Scientist: The target is a bacterial bAvd-like domain-containing protein: MSTNTTNPQAAIHHKCRELILLLNVNLNHFPRHEKYGLCQEIRQAVYDVLAGIVECQKRYHNKTSLSKLDVRHEQLRTFVNLAFELGYFEFEHHKRARSAAESLRRYTAVSVLINELGAMIGGWIRSLRASPQAE

The starting minibinder is: MVEIFDSEERVLVIFEDEDGNDLALMFEKDNAEEVLEEVEEVLESGEFFEISGRLEEDVVFVDDSLKVSEEDLEEVRDFLKNLLS

The two are predicted to dock like this:
């Protein structure tokens, strides 16, 4: 499934799905004591972002829904940044020792996708301000 | 199963087996030729789990229990060949 889309709504869905899949790979390696703590909060936050995208696409007047989506996205970023600060991206994998360099690479990959999704949300918000055709 | 996410400057590949074990491979498109060479080498050897050690500058998550099917790896190879053509 490879696409170079000009459909912004399909692109934002695709990016969010990409982020969910990458994030889940990392979350499966977080400490078990966070299973119902920060891991659950992060999974909930990214699913809330996905649900928010769907809501924004389905509502005729979606300025409020988009503003709420923007907040949900920032909440997700905040939780992911906290996980990095707590060292949770620094896990042993395939007999490789824990390392700060690998932790940074894992976090950076997730952070890049979070940033790209944020840019898409911001662009969507800006397009509504520039084109007040829907009342 | 395999999913490939093609962005402007980068590719993310997610492999998942029936048990939910995952492997993620993320690389910049500037590295695509090197990744293709690694994928083709793995296809010849028949062992996938070694690919992570060859892509040290990419984000790679390897699970010892994960076995990527030849079909999934061939899909990645075909994607890379098309990307580079």

All structures and changes in binding here are computed predictions, and none is confirmed by measurement.

What happens in the first step, with D6E in the binder?

Colleague: Computed binding stays about level. D6, on the first strand, only grazes the target's S2 and T3, and the longer glutamate finds no lasting partner. The starting design remains the baseline.

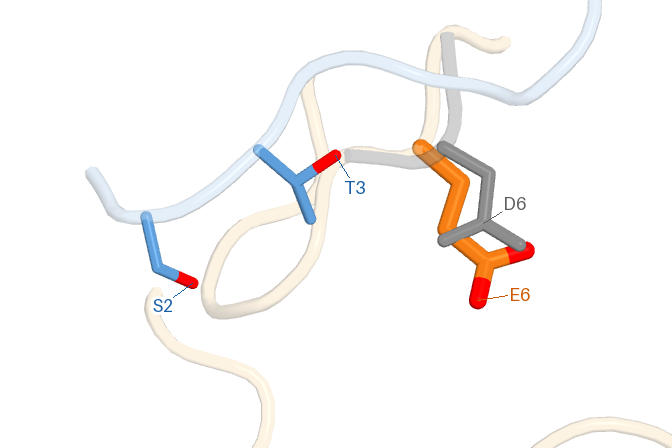
D6E beside target S2 and T3, with the old side chain gray, the new one orange and target residues blue. Each close-up shows one of several predicted models, with close polar atoms joined by dashes; the text goes by what most predictions agree on, which may be fewer bonds.

Scientist: What about R10H together with I51P?

Colleague: Computed binding goes up, and both mutations enter the baseline. On the second strand, R10 forms a salt bridge with target E116 but sits near the like charge of target K15. Histidine hydrogen-bonds to E116 and plausibly eases that repulsion. Loop position 51 has no stable target contact before or after. The binder also shifts, giving its D22 backbone hydrogen bonds with target H93 and H94. Since the mutations come together, neither can take the credit alone.

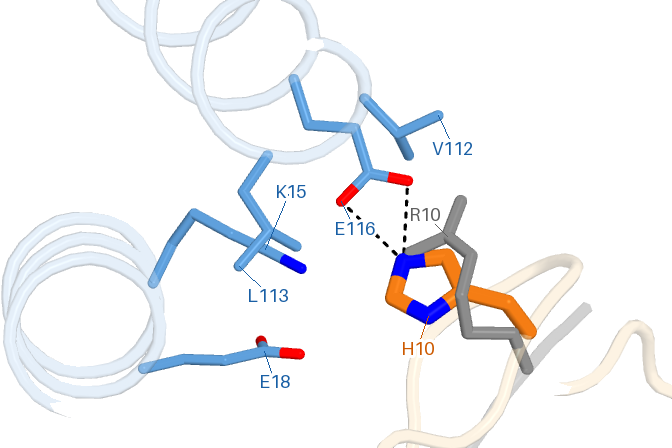
R10H with target K15, E18, V112, L113 and E116.

Scientist: How does S7H do?

Colleague: Computed binding goes down sharply, so serine stays. From the loop between the first two strands, S7 hydrogen-bonds to target K15. With histidine, no reliable bound arrangement emerges. The ring may be unable to reproduce the small hydroxyl's bond in that space.

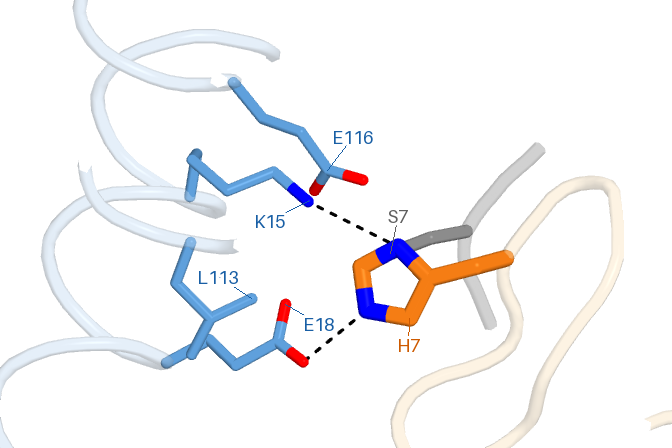
S7H with target K15, E18, L113 and E116.

Scientist: And F61N, on the fourth strand?

Colleague: There is little change in computed binding. F61 rests against target H94, while asparagine has no persistent contact, so that packing seems dispensable. The baseline keeps F61.

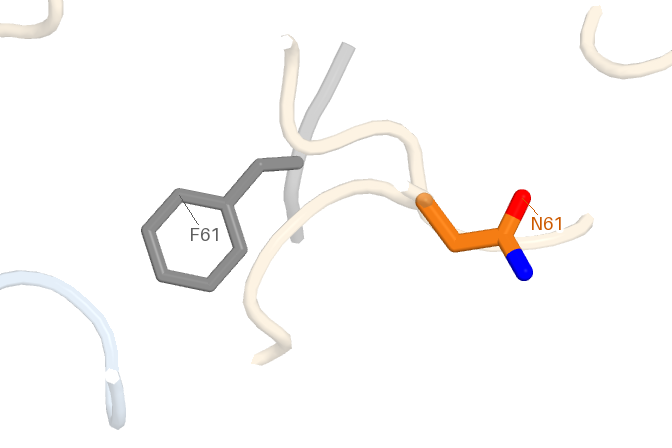
F61N, with no target residue close enough to be drawn.

Scientist: What does S7V do?

Colleague: It sends computed binding far down and is dropped. Valine is fairly small, but it has no hydroxyl for target K15, and the binder's placement again becomes uncertain. Taken with histidine, this suggests the loop needs serine's combination of small size and hydrogen bonding.

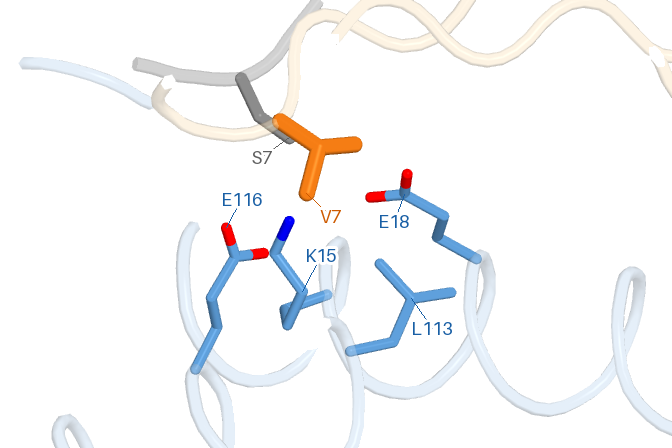
S7V with target K15, E18, L113 and E116.

Scientist: Suppose F5H and I14L are made together.

Colleague: Computed binding goes down, and neither is kept. F5, on the first strand, lies against H14, E18 and L21 of a target helix, whereas histidine holds only E18. On the second strand, leucine touches target L21 just as I14 does. The binder moves, trading contacts at target H93 and H94 for others at R96, R105 and R106. Lost packing at position 5 is a plausible cause, though the pair leaves that unsettled.

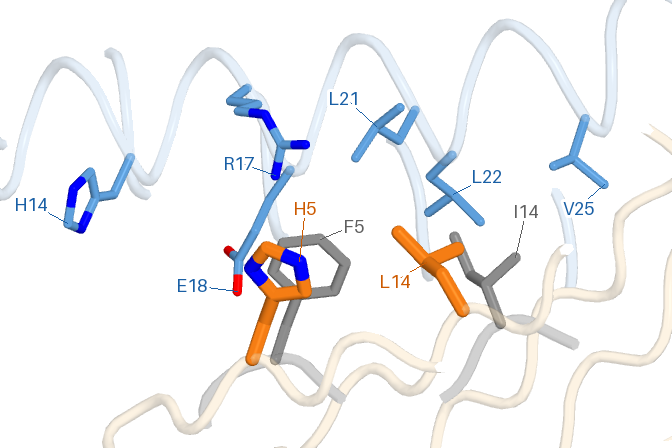
F5H and I14L with target H14, R17, E18, L21, L22 and V25.

Scientist: And F5Y alone?

Colleague: Computed binding goes down a long way, so phenylalanine stays. Tyrosine preserves the packing against target H14, E18 and L21 and even adds a hydrogen bond to R17. Elsewhere, binder E56 gains a backbone hydrogen bond with target R105 but nears the like charge of E102, and binder D22 loses its bond with H93. These contacts don't readily explain so large a fall. The site may tolerate a polar group poorly.

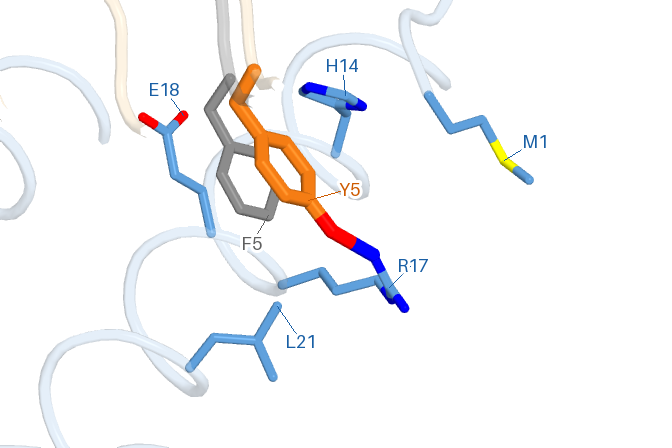
F5Y with target H14, R17, E18 and L21.

Scientist: What comes of M26F, on the third strand?

Colleague: Computed binding goes up, making this the new baseline. Methionine lies against target A109 and L113, and phenylalanine against A109 and V112. A broad, rigid ring probably suits this nonpolar helix face. The binder also resettles: its V60 meets target R105 and R106 and its V62 meets V25, while its D22 and L66 lose their contacts with the target's H93–H94 loop. The benefit may partly reflect that new seating.

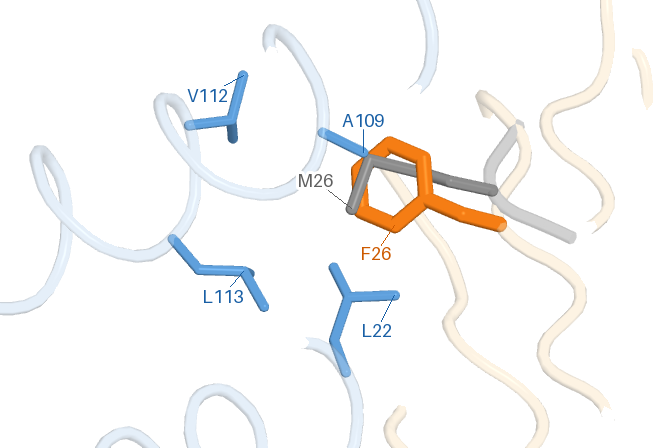
M26F with target L22, A109, V112 and L113.

Scientist: How about F5H paired with A24L?

Colleague: Down goes computed binding, steeply, and both are discarded. In the baseline, F5 covers target H14, E18 and L21, and A24, on the third strand, touches target V25. The variant has no trustworthy bound position. Histidine could weaken the first patch and leucine could crowd the second, but their effects can't be separated.

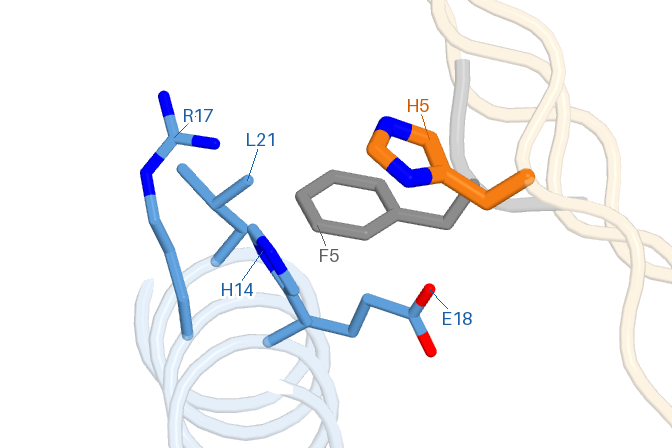
F5H with target H14, R17, E18 and L21.

Scientist: What does I14V give?

Colleague: Computed binding is essentially unchanged. Isoleucine presses against target L21, while valine, one carbon smaller, only brushes L21 and V25. Close packing here appears to be optional, though I14 stays in the baseline.

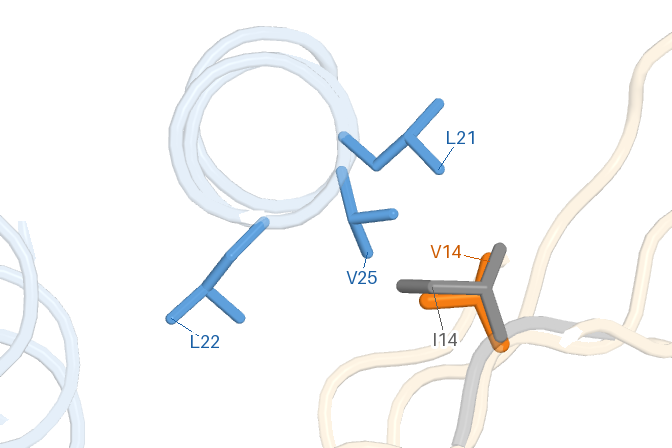
I14V with target L21, L22 and V25.

Scientist: And E50D, in a binder loop?

Colleague: Computed binding holds steady, and E50 is retained. Both acidic side chains only skim target H94. Binder S52 picks up a backbone hydrogen bond with target R96, without an evident benefit.

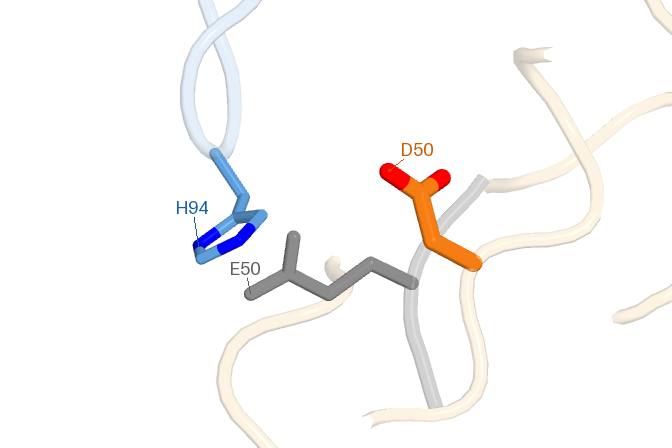
E50D beside target H94.

Scientist: What happens with V60D, on the fourth strand?

Colleague: Computed binding goes down, so valine stays. V60 packs against target R105 and R106. An acid might seem a natural partner for arginines, but the binder shifts, and aspartate ends up against target H93 and H94, near the negative E102. Binder D64 gains a salt bridge with target K95, while binder E56 loses one with R96 and binder V62 leaves V25 and F91. Charge repulsion and lost packing probably outweigh the gains.

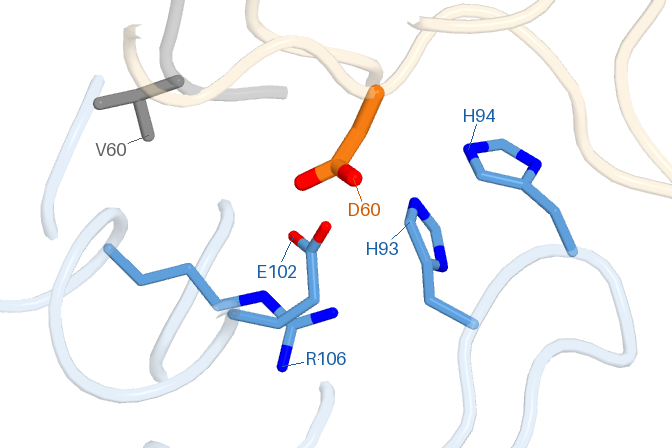
V60D with target H93, H94, E102 and R106.

Scientist: And D63G, in the loop after that strand?

Colleague: Computed binding goes up, and G63 joins the baseline. D63 has a backbone hydrogen bond with target H29 and a hydrogen bond to H93, whereas glycine merely grazes those two and V25. The local contacts therefore don't explain the gain. Binder F26 does add packing against target L113, so a more flexible loop may let the sheet settle better.

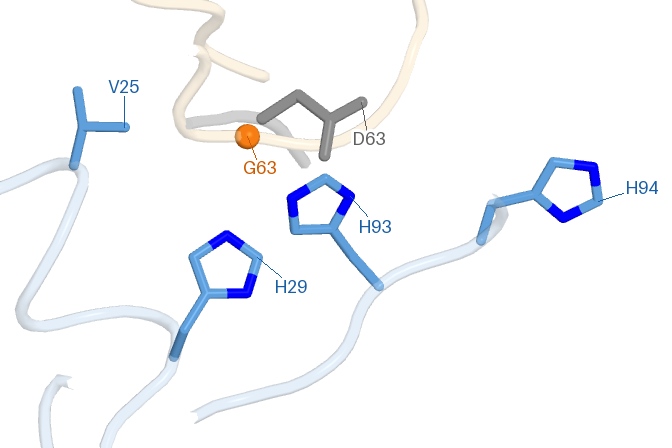
D63G with target V25, H29, H93 and H94.

Scientist: How does F5M fare?

Colleague: Computed binding scarcely moves, and the baseline keeps F5. Methionine covers the same target residues that phenylalanine now does: H14, R17, E18 and L21. Binder S7 also gains a hydrogen bond to target E18. Set beside tyrosine and histidine, this suggests that a sizeable nonpolar side chain matters more here than an aromatic ring.

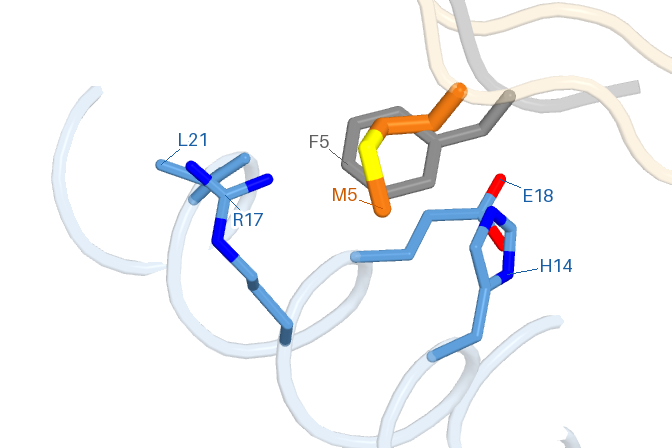
F5M with target H14, R17, E18 and L21.

Scientist: What about S52D?

Colleague: It leaves computed binding about where it is. Neither serine nor aspartate holds a consistent target contact from this loop position, so the added charge has no apparent partner. Serine stays.

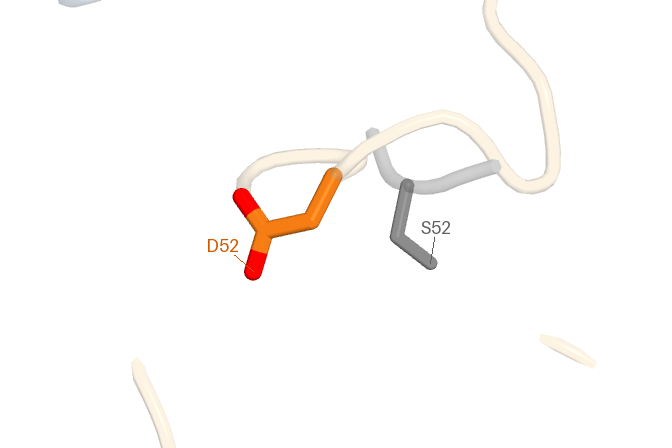
S52D, with no target residue near enough to be drawn.

Scientist: And V62T, on the fourth strand?

Colleague: Computed binding comes out much the same. Valine touches target V25, N26, F91 and R106. Threonine, similar in shape but more polar, retains V25 and N26, and binder P51 gains contact with target H93. The shared branched shape may be enough, but V62 is kept.

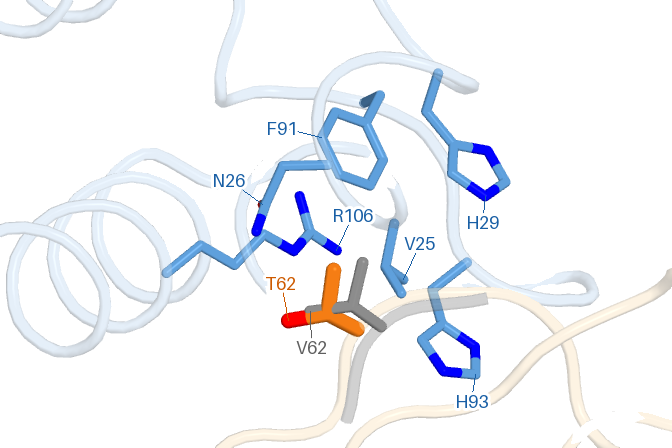
V62T with target V25, N26, F91 and R106.

Scientist: What does D22Q do on the third strand?

Colleague: Computed binding goes up, and the baseline takes on Q22. Aspartate hardly reaches target V25, while glutamine packs against it. A longer, uncharged side chain is probably a better neighbor for that nonpolar residue. Binder D64 also gains a hydrogen bond to the backbone of target H94.

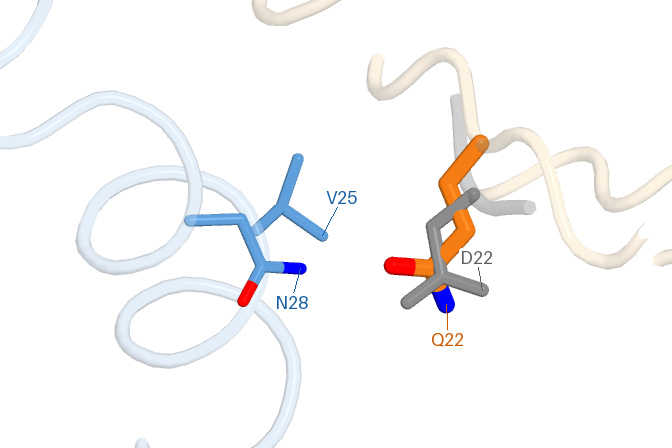
D22Q with target V25 and N28.

Scientist: And L12K, on the second strand?

Colleague: Computed binding goes down heavily, so leucine stays. L12 sits against target E18 and L22. Lysine could in principle pair with E18, yet no dependable bound arrangement appears. Placing a charge against L22 likely costs more than such a pairing could repay.

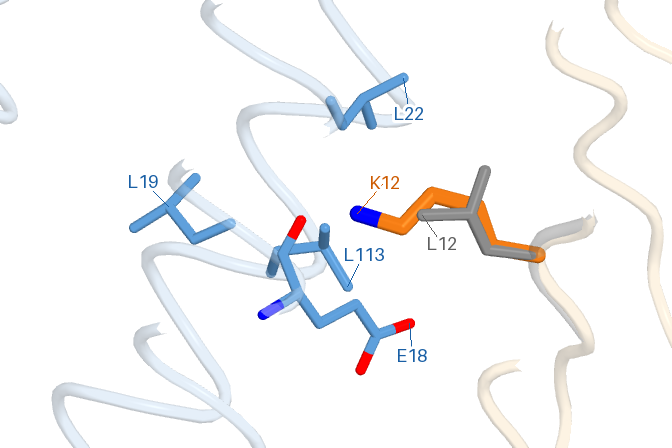
L12K with target E18, L19, L22 and L113.

Scientist: Which design comes out best overall?

Colleague: The one carrying R10H, I51P, D22Q, M26F and D63G. Its computed binding is far above that of the starting design, and its interface is predicted with confidence.

Its sequence is: MVEIFDSEEHVLVIFEDEDGNQLALFFEKDNAEEVLEEVEEVLESGEFFEPSGRLEEDVVFVGDSLKVSEEDLEEVRDFLKNLLS

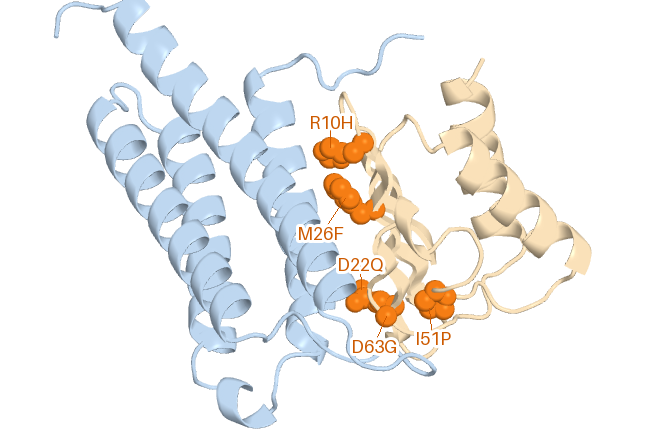
The whole final complex, with the target pale blue, the binder pale orange and side chains that differ from the start as orange spheres.

Scientist: So what does this target want from a binder?

Colleague: The predictions favor a sheet that lays nonpolar side chains across the target's helices. That means phenylalanine or methionine at binder position 5 against target H14, E18 and L21, leucine at 12 against E18 and L22, and phenylalanine at 26 against A109, V112 and L113. Valine at 60 suits target R105 and R106, and glutamine at 22 suits V25.

Among the polar contacts, they favor keeping binder S7 for target K15. Histidine at 10 pairs with target E116, though its benefit is seen only alongside P51. Glycine is preferred to aspartate at 63, while binder positions 6, 14, 50, 52, 61 and 62 tolerate the single mutations tried.

The changes to avoid are histidine or valine at binder position 7, tyrosine and probably histidine at 5, lysine at 12 and aspartate at 60. In these predictions, an extra hydrogen bond or a nearby opposite charge is not enough reason to put a polar group where a nonpolar one already packs.